Student: The target is bacterial DNA gyrase subunit A, and the binder is a nanobody.
Target sequence: MVVPQKPLYLLIVTRDGYAKRTPLEEIKPRRKGSKGASALREELKLGGAAVVSDNGDVLIVTARGRVLRTDVREIAVISRTGRGGRVIQLEEGDQVVAVLPL
Starting nanobody, the first reference: QVQLQESGGGLVQAGGSLRLSCAASEHNSSIRAVGWFRQAPGKEREFVAAITVRNGFTYYADSVKGRFTISRDNAKRTQYLQMSSLKPEDTAVYYCAAALKIGPFPKLSYWDYWGQGTQVTVSS

Folding the sequences together gives this model.
């Protein structure tokens, strides 16, 4: 009997506080080199990203020091092209700068 | 079994506002998300908005983003849909829904409980 592997997602949080989990198999390998990573960050208006499972908590951290801790299951699974949901209310001039799995 | 009851529908002029409410008849601590769908005559039922119960994360269909706001009062087991800048194409029966899991919200089969619907009619 084969033990099933847990699913993996790319948790994507935009600078303005929208988040989604996209199944990792939807994230195509880019060309070798750092330009692929830079292009993806710019395309997504990325505040932060992390590989997560369907279990555990994550911290979402803002430039002005706000921290949201949430179970990753509270963040909806959405395709690569779909938009995320608002998970953190940002004050003027603030933005998401990090996503830290726990 | 949870029963959902919508209220607040009616007739409104284009550009106007309405607030829909949906109350649950009983507790169900396993409900993780609540939301709204709508169905116009001859069309498929479509996702409008959802809010997660624990953290209040909100999700909207493109067609209503910026005009509609979903909220929830967990103590009253009631969710609300504030609709503003209404257009004739918003005319539909609006359904309240609840789900036991947070997942792909546009998928109808993902939602476990449904209300009976309330009519919203937007005249030009």
């Amino acid at each position: 009997m084969v033990v099933p592997q847990k699913p993996l997602y790319l948790l994507i949080v935009t600078r303005d506080g929208y988040a989604k989990r996209t199944p990792l198999e939807e994230i195509k390998p880019r060309r070798k080199g750092s330009k692929g990573a830079s292009a993806l960050r710019e395309e997504l208006k990325l505040g932060g990203a992390a590989v997560v499972s369907d279990n555990g908590d994550v911290l979402i951290v803002t430039a002005r020091g706000r921290v949201l801790r949430t179970d990753v299951r509270e963040i909806a699974v959405i395709s690569r092209t779909g938009r995320g949901g608002r998970v953190i209310q940002l004050e003027e001039g603030d933005q998401v700068v990090a996503v830290l799995p726990l | 079994q949870v029963q959902l009851q919508e209220s607040g529908g009616g007739l409104v002029q284009a550009g106007g506002s309405l607030r829909l409410s949906c109350a649950a008849s009983e507790h169900n601590s396993s409900i993780r998300a609540v939301g709204w769908f709508r169905q116009a005559p001859g069309k498929e039922r479509e996702f409008v908005a959802a809010i997660t119960v624990r953290n209040g994360f909100t999700y909207y269909a493109d067609s209503v983003k910026g005009r509609f706001t979903i909220s929830r009062d967990n103590a009253k087991r009631t969710q609300y849909l504030q609709m503003s800048s209404l257009k004739p194409e918003d005319t539909a029966v609006y359904y309240c829904a609840a789900a036991l899991k947070i997942g792909p919200f546009p998928k109808l089969s993902y939602w476990d409980y449904w209300g009976q619907g309330t009519q919203v009619t937007v005249s030009s």
Everything said here about structure or binding comes from computed models, not from measurement.

Student: Counting residues straight along each chain, the first variant is R54F, in CDR2 of the nanobody. What does R54 do beforehand?

Tutor: It makes only a light contact with E74, an acidic residue on a helix of the target. The variant is expected to be a far weaker binder, so the reference stays as it is. The model no longer settles on a clear placement, so F54 has no contacts to describe. A likely reason is charge: arginine is positive and suits E74, while phenylalanine is neutral.

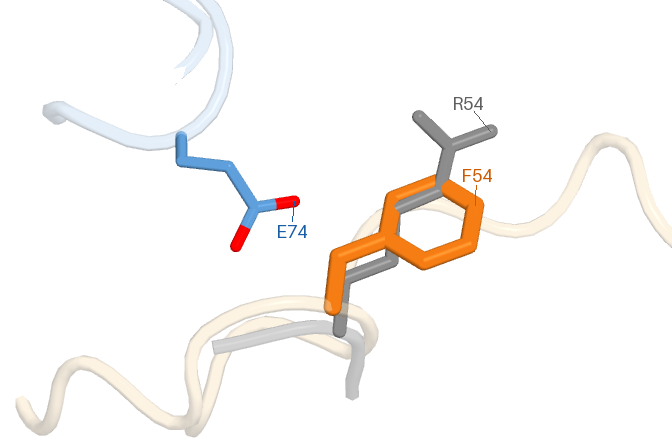
Close-up of R54F near the target's E74, with the old side chain in gray, the new one in orange and the target in blue. These views use one predicted model apiece and draw its polar contacts as dashes; only those that persist from model to model count as bonds in the text.

Student: Next, three changes in CDR2 together: R54A + F57P + Y59F. What do the old residues touch?

Tutor: R54 lightly meets E74. F57 lies against the target's L68, T70, E74 and V87. Y59 contacts A76, I78, G84 and G85, and its side chain hydrogen-bonds to the backbone of A76. The variant scores far below the reference, again with no clear placement. Phenylalanine at 59 keeps the ring but lacks the hydroxyl, and proline at 57 has no aromatic ring, so both losses may matter. The trio can't say which change does the harm.

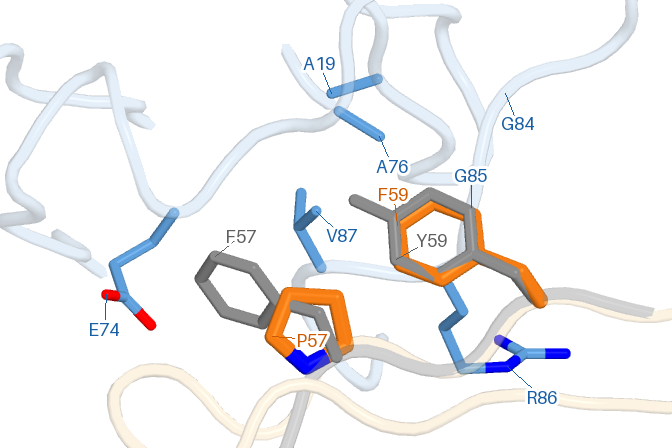
Close-up of Y59F and F57P, laid onto the earlier design's pose, with target residues including E74, A76, G84, G85 and V87.

Student: Now N55K + L100R + P104S, one change in CDR2 and two in CDR3. Where do those positions start?

Tutor: N55 hydrogen-bonds to the target's T70. L100 has no lasting contact with the target, and P104 only grazes V77. This variant is expected to be a stronger binder, and all three changes carry forward. K55 now hydrogen-bonds through its side chain to the backbone of R69 and lies against T70 and E74. R100 still has no steady contact and S104 still just grazes V77, but the neighboring G103 gains a backbone-to-backbone hydrogen bond with V77. Lysine's positive charge near E74 plausibly helps, though the three changes aren't separated.

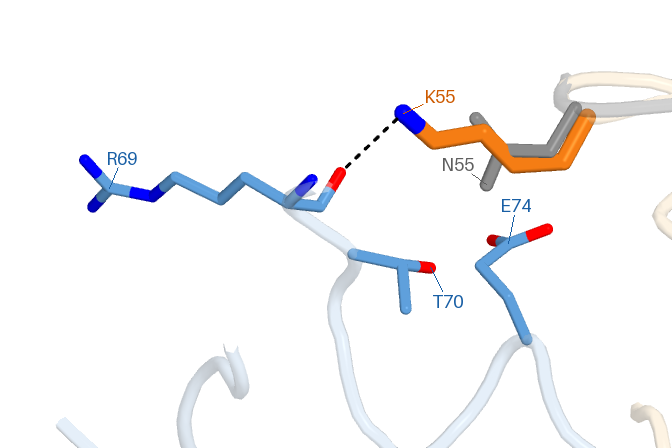
Close-up of N55K with the target's R69, T70 and E74.

Student: With those three in the reference, Y59T is tried alone. Is Y59 still placed as before?

Tutor: Yes, it keeps its contacts with A76, I78, G84 and G85 and its hydrogen bond to the backbone of A76. The variant is computed to be strongly unfavorable, and the reference is unchanged. No clear placement remains. Threonine does have a hydroxyl, but it is much smaller and has no ring, which probably leaves that surface uncovered.

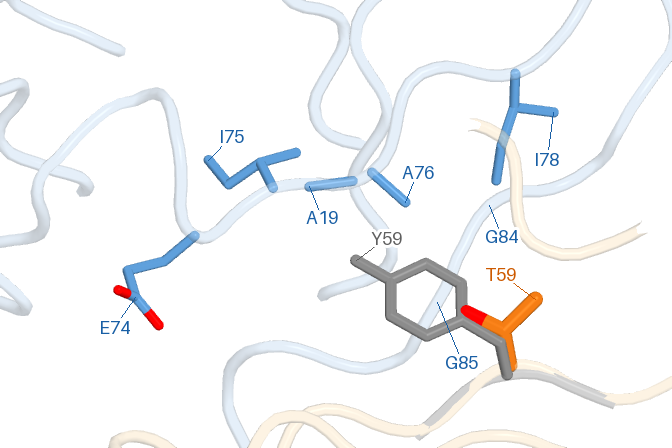
Close-up of Y59T, laid onto the earlier design's pose, with target residues including E74, A76, I78, G84 and G85.

Student: Then Y59R + I102R + F105Y. What are the CDR3 residues doing?

Tutor: I102 rests against the target's E74 and A76, and F105 against A76. Y59, in CDR2, makes its usual contacts. The variant scores far below the reference, and the model gives no dependable placement. Arginine at 59 swaps an aromatic ring for a long charged chain beside mostly small or greasy residues, a likely mismatch. How much I102R or F105Y contributes stays open.

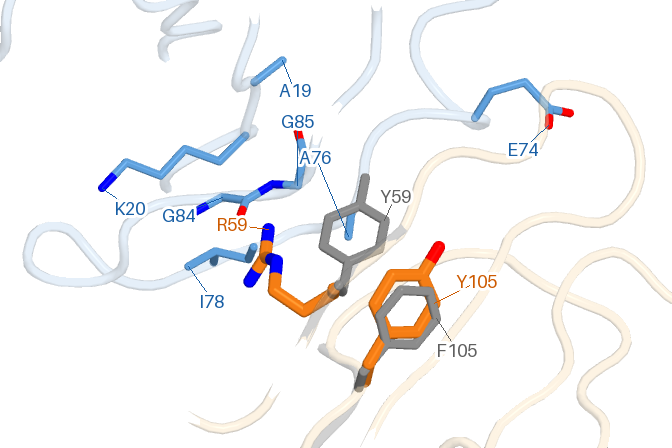
Close-up of Y59R and F105Y, laid onto the earlier design's pose, with target residues including E74, A76, I78, G84 and G85.

Student: What about F57M + Y59D + I102L?

Tutor: In the current reference, F57 touches I75 as well as L68, T70, E74 and V87. Y59 holds its place around A76, and I102 sits against E74 and A76. The combination is expected to be a far weaker binder, and it isn't carried forward. Its position on the target is unclear. Aspartate at 59 is small, negative and without a ring, so it is a poor stand-in for tyrosine; the milder changes at 57 and 102 can't be judged from this.

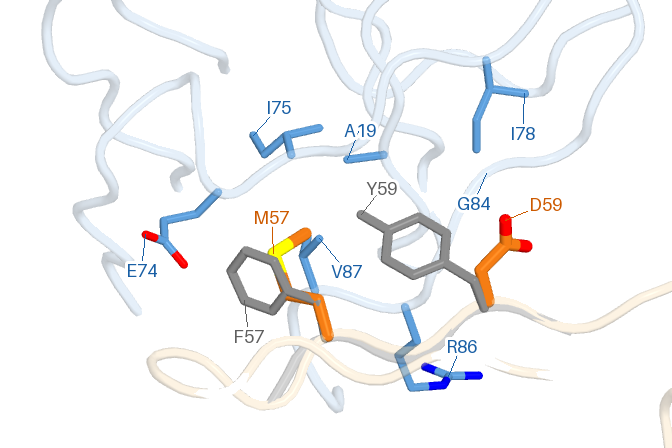
Close-up of F57M and Y59D, laid onto the earlier design's pose, with target residues including E74, I75, I78, G84 and V87.

Student: The next variant is F57Y + Y59I + S104W. It keeps a ring at 57 and puts a greasy residue at 59.

Tutor: The old F57 and Y59 contacts are as just described, and S104, in CDR3, only brushes V77. The result is strongly unfavorable by computation, with no reliable placement to read. Isoleucine is hydrophobic but has neither the ring nor the hydroxyl of tyrosine, which may be the problem. The changes at 57 and 104 remain possible culprits too.

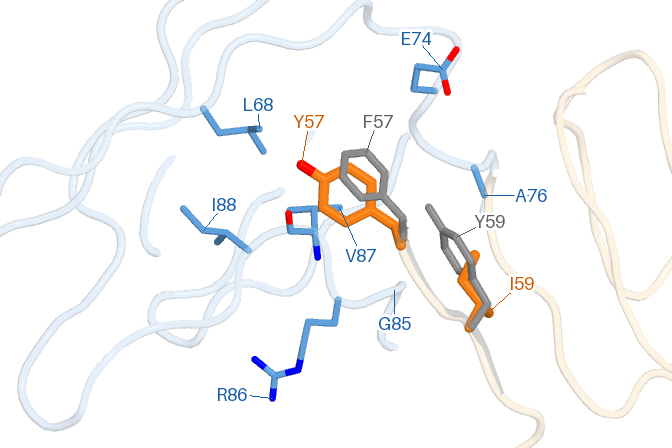
Close-up of F57Y and Y59I, laid onto the earlier design's pose, with target residues including L68, E74, A76, G85 and V87.

Student: Next comes R54K + F57D + G103T. What does each old residue contribute?

Tutor: R54 now lies more fully against E74, F57 covers its patch from L68 to V87, and G103 pairs backbone to backbone with V77. The variant scores far below the reference and loses any clear placement. Aspartate at 57 puts a negative charge near the negative E74, where a neutral ring had been, and that is a plausible cause. The other two changes aren't tested separately here.

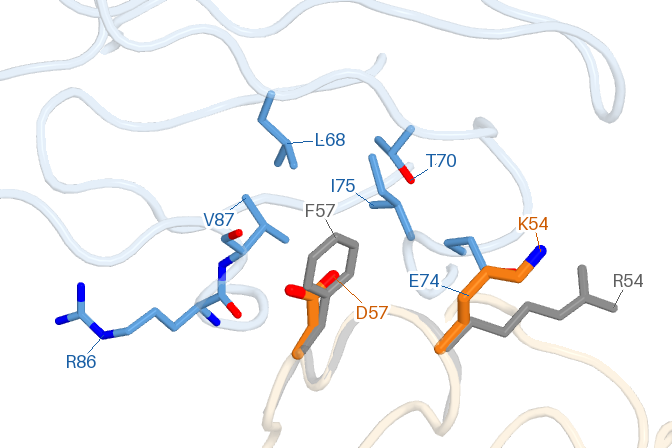
Close-up of F57D and R54K, laid onto the earlier design's pose, with target residues including L68, T70, E74, I75 and V87.

Student: And T52I + F57L + Y59S, all in CDR2?

Tutor: T52 has only a slight contact with E74, while F57 and Y59 make their broad contacts. This variant, too, is expected to be a far weaker binder, and the reference stands. No trustworthy placement comes out. Leucine and serine are both smaller than the aromatic residues they replace, so lost ring contact is the likely theme, though no single change can be blamed.

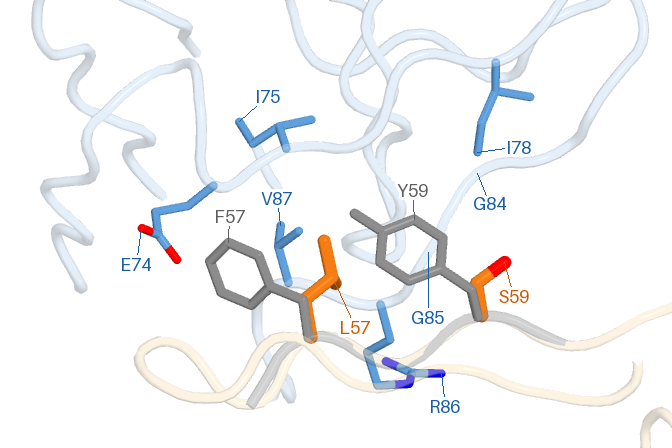
Close-up of Y59S and F57L, laid onto the earlier design's pose, with target residues including E74, I75, I78, G84 and V87.

Student: Now R54K + K55I + P106S. What does the reference have there?

Tutor: R54 lies against E74. K55 hydrogen-bonds to the backbone of R69 and touches T70 and E74. P106, in CDR3, has no steady contact. The variant scores far below the reference, yet this time the contacts can be read. K54 still meets E74, but I55 touches only E74, losing T70 and the hydrogen bond to R69. S106 remains without steady contact. Isoleucine has no charge and no polar group in its side chain, which fits the loss at 55, but the trio doesn't prove it.

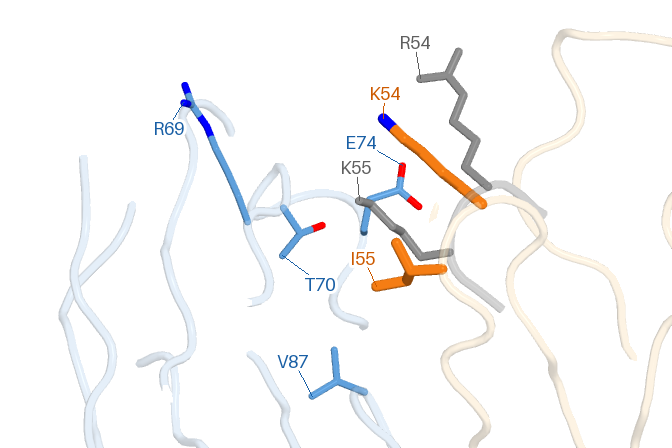
Close-up of K55I and R54K with the target's R69, T70, E74 and V87.

Student: G103L comes alone. What does G103 give the interface?

Tutor: Its backbone pairs with the backbone of V77. The variant is computed to be favorable, scoring above the reference, and L103 is carried forward. The pairing with V77 survives, and the backbone of neighboring I102 gains a hydrogen bond to R21. Leucine is larger than glycine, but its side chain shows no contact of its own, so the new bond at I102 is the only visible clue to the gain.

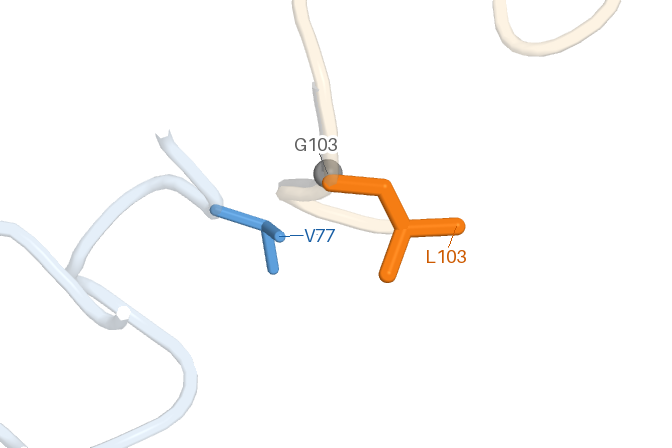
Close-up of G103L with the target's V77.

Student: With L103 in the reference, the next variant is A33S + F57D + L103G, which returns 103 to glycine.

Tutor: A33, in CDR1, has no steady contact with the target. F57 spans L68, T70, E74, I75 and V87, and L103 pairs with V77. The variant is expected to be a far weaker binder, with no clear placement. Aspartate's negative charge near E74 again offers a likely reason, but going back to glycine may also cost something.

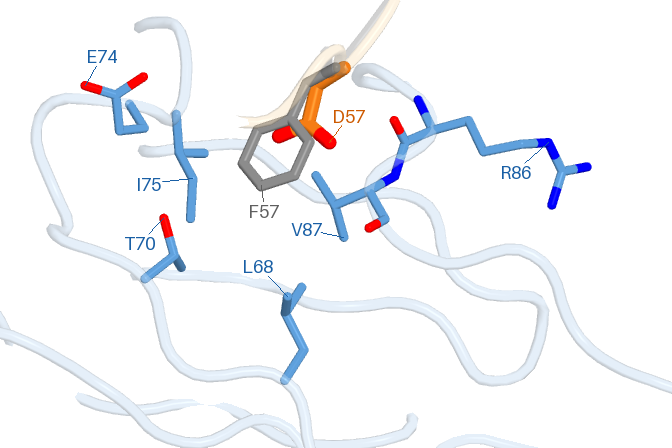
Close-up of F57D, laid onto the earlier design's pose, with target residues including L68, T70, E74, I75 and V87.

Student: Y59E is a single change. Does Y59 still reach the same residues?

Tutor: It does: A76, I78, G84 and G85, plus the hydrogen bond to the backbone of A76. The variant scores far below the reference, and its placement is lost. Glutamate is negative and has no ring, so it probably can't replace tyrosine's mix of aromatic surface and neutral hydroxyl.

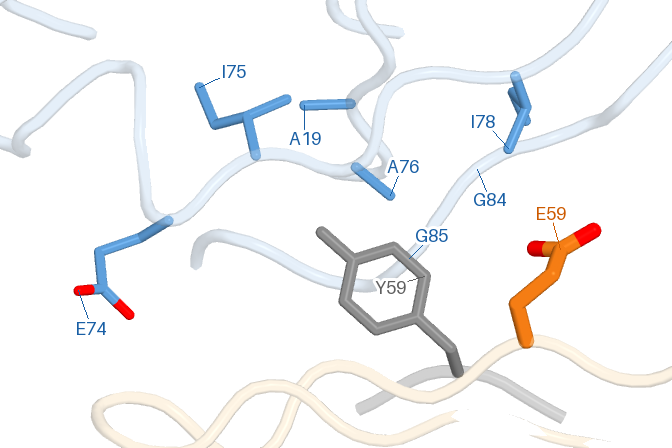
Close-up of Y59E with target residues including E74, A76, I78, G84 and G85.

Student: What of R100K + S104D + P106S, all in CDR3?

Tutor: R100 and P106 have no steady contact with the target, and S104 only skims V77. The variant is expected to be a stronger binder, and all three changes join the reference. The contacts are no different: K100 and S106 still hold nothing steadily, and D104 still only skims V77. Nothing in the interface explains the gain, nor which change brings it.

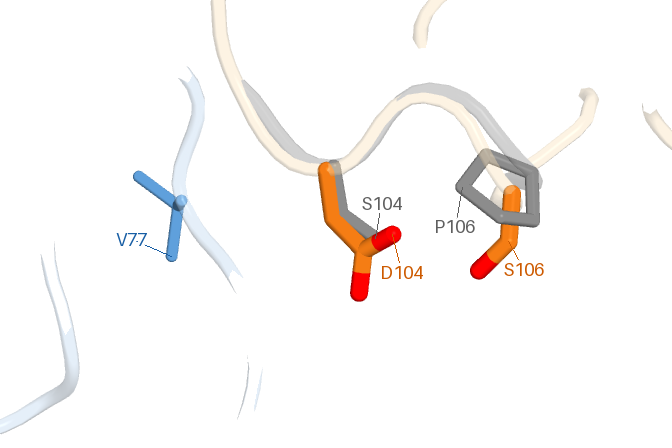
Close-up of S104D and P106S with the target's V77.

Student: On that new reference, consider K55Y + T58E + I102L. What is in place before?

Tutor: K55 bonds to the backbone of R69 and touches T70 and E74. T58, in CDR2, pairs backbone to backbone with R86. I102 sits against E74 and A76, with its backbone bonded to R21. The variant is computed to be strongly unfavorable, even though E58 keeps the backbone pairing and adds a salt bridge with R86. Y55 still touches T70 and E74 but loses the bond to R69. L102 keeps E74 and A76, while its backbone bonds to V77 instead of R21. D104 also pairs with V77, L103 stops doing so, and K65 reaches Y18. Losing lysine's positive charge near E74 may outweigh the new salt bridge, but the changes aren't separated.

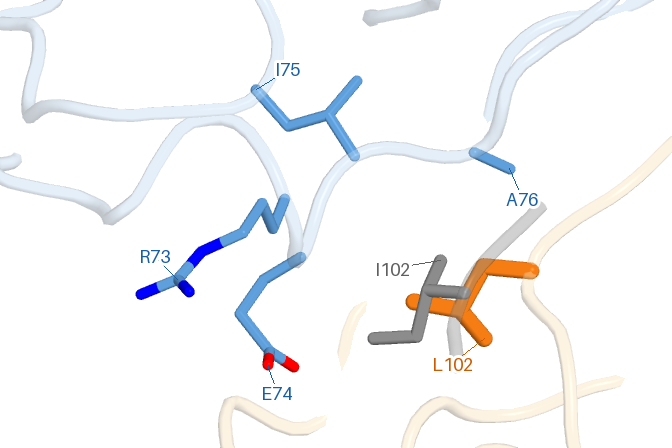
Close-up of I102L with the target's R73, E74, I75 and A76.

Student: Then T52V + F57L + D104N?

Tutor: T52 slightly touches E74, D104 slightly touches V77, and F57 covers its wide patch. The variant scores far below the reference. L57 keeps only faint contacts with E74, I75, R86 and V87, and L68 and T70 are lost. V52 is no closer to E74 than T52 was, while N104 sits more firmly on V77. Nearby, K55 loses R69 and T70, and T58 loses its pairing with R86. Leucine's smaller, ringless side chain is a reasonable explanation, though not an isolated one.

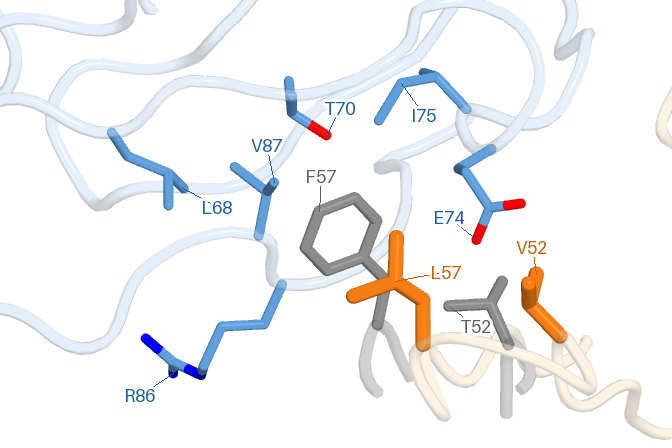
Close-up of F57L and T52V with target residues including L68, T70, E74, I75 and V87.

Student: L103F is next, by itself. L103 pairs with V77 through its backbone, correct?

Tutor: Correct. The variant scores about level with the reference, so it isn't carried forward. F103 keeps that pairing and its larger aromatic side chain also touches V77, but I102 loses its backbone bond to R21. The gain and the loss may roughly cancel.

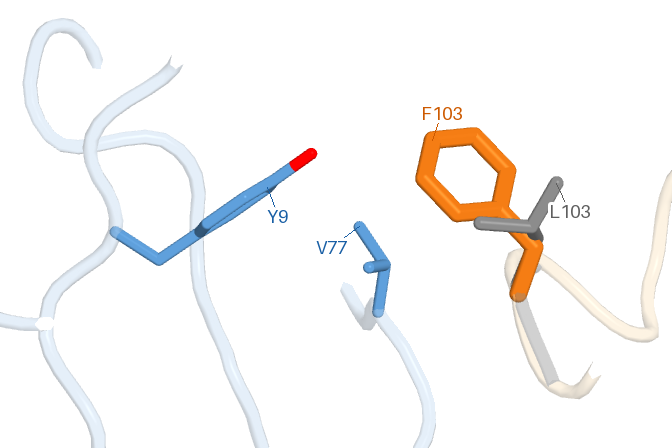
Close-up of L103F with the target's Y9 and V77.

Student: Now F57Y + T58N + Y59W, which leaves aromatic residues at 57 and 59.

Tutor: The old F57 and Y59 make their broad contacts, and T58 pairs with R86. The variant is expected to be a far weaker binder. Y57 gains a hydrogen bond to T70 and keeps E74, I75 and V87, but loses L68. N58 keeps its pairing. W59 touches more of the target, adding A19, K20 and I75, yet loses the bond to the backbone of A76. K55 also lets go of R69 and T70. Tryptophan is bulkier than tyrosine and has no hydroxyl, so it may fit less well despite the wider contact.

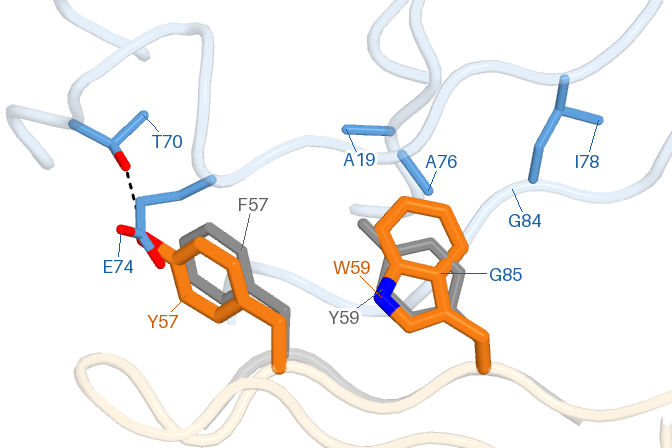
Close-up of Y59W and F57Y with target residues including T70, E74, A76, I78 and G84.

Student: The last variant is T52R + Y59F + D104M. What is at stake?

Tutor: T52 and D104 have only slight contacts, with E74 and V77 respectively, while Y59 has its full set. The variant scores far below the reference, and no clear placement remains. Y59F removes the hydroxyl that could bond to A76, a likely contributor, but it has never been tried alone.

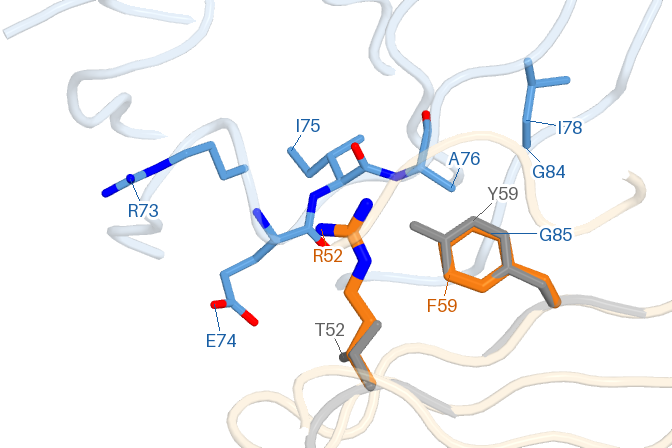
Close-up of Y59F and T52R, laid onto the earlier design's pose, with target residues including E74, A76, I78, G84 and G85.

Student: So which design is left at the end?

Tutor: The reference carrying N55K, L100K, G103L, P104D and P106S relative to the start. It is expected to be a far stronger binder than the starting nanobody.
Final design: QVQLQESGGGLVQAGGSLRLSCAASEHNSSIRAVGWFRQAPGKEREFVAAITVRKGFTYYADSVKGRFTISRDNAKRTQYLQMSSLKPEDTAVYYCAAAKKILDFSKLSYWDYWGQGTQVTVSS

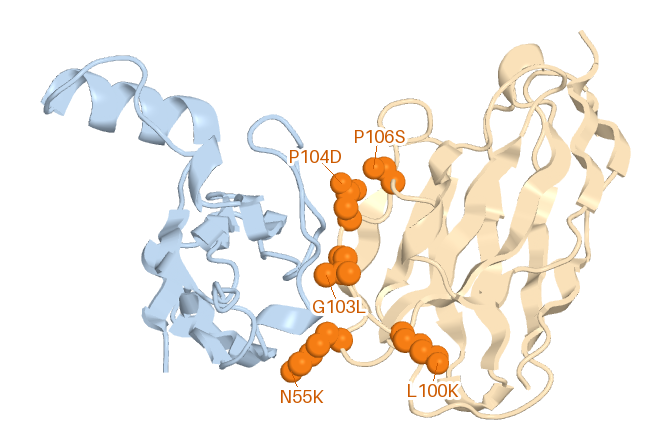
The whole final complex, with the target in pale blue, the binder in pale orange and the side chains that differ from the start as orange spheres.

Student: What does this target want from a binder?

Tutor: Above all, the predictions favor tyrosine at binder position 59, where a ring and a hydroxyl meet A76, I78, G84 and G85. Threonine and glutamate each fail there alone, and every other replacement sits in a much weaker combination. At 57 they favor phenylalanine across L68, T70, E74, I75 and V87. All its replacements score far lower, but always alongside other changes.

Around the acidic E74, positive charge looks best: arginine at 54, where phenylalanine alone is far worse, and lysine at 55, which also reaches the backbone of R69. Lysine at 54 appears only in losing combinations, so its own effect is unknown.

In CDR3, the backbone pairing with V77 is worth keeping. Leucine at 103 is favored over glycine, with phenylalanine about equal. I102 and F105 add hydrophobic contact near A76, and their replacements are untested alone. The gains that came with changes at 100, 104 and 106 have no clear explanation in the contacts.

What to avoid is negative charge at 57 or 59, small side chains at 59, and trading the contacts around E74 and A76 for a new one elsewhere: the added salt bridge to R86 did not rescue its variant. One loose end is K65, whose positive charge lies close to the target's R83. No variant changes it, so whether that matters remains open.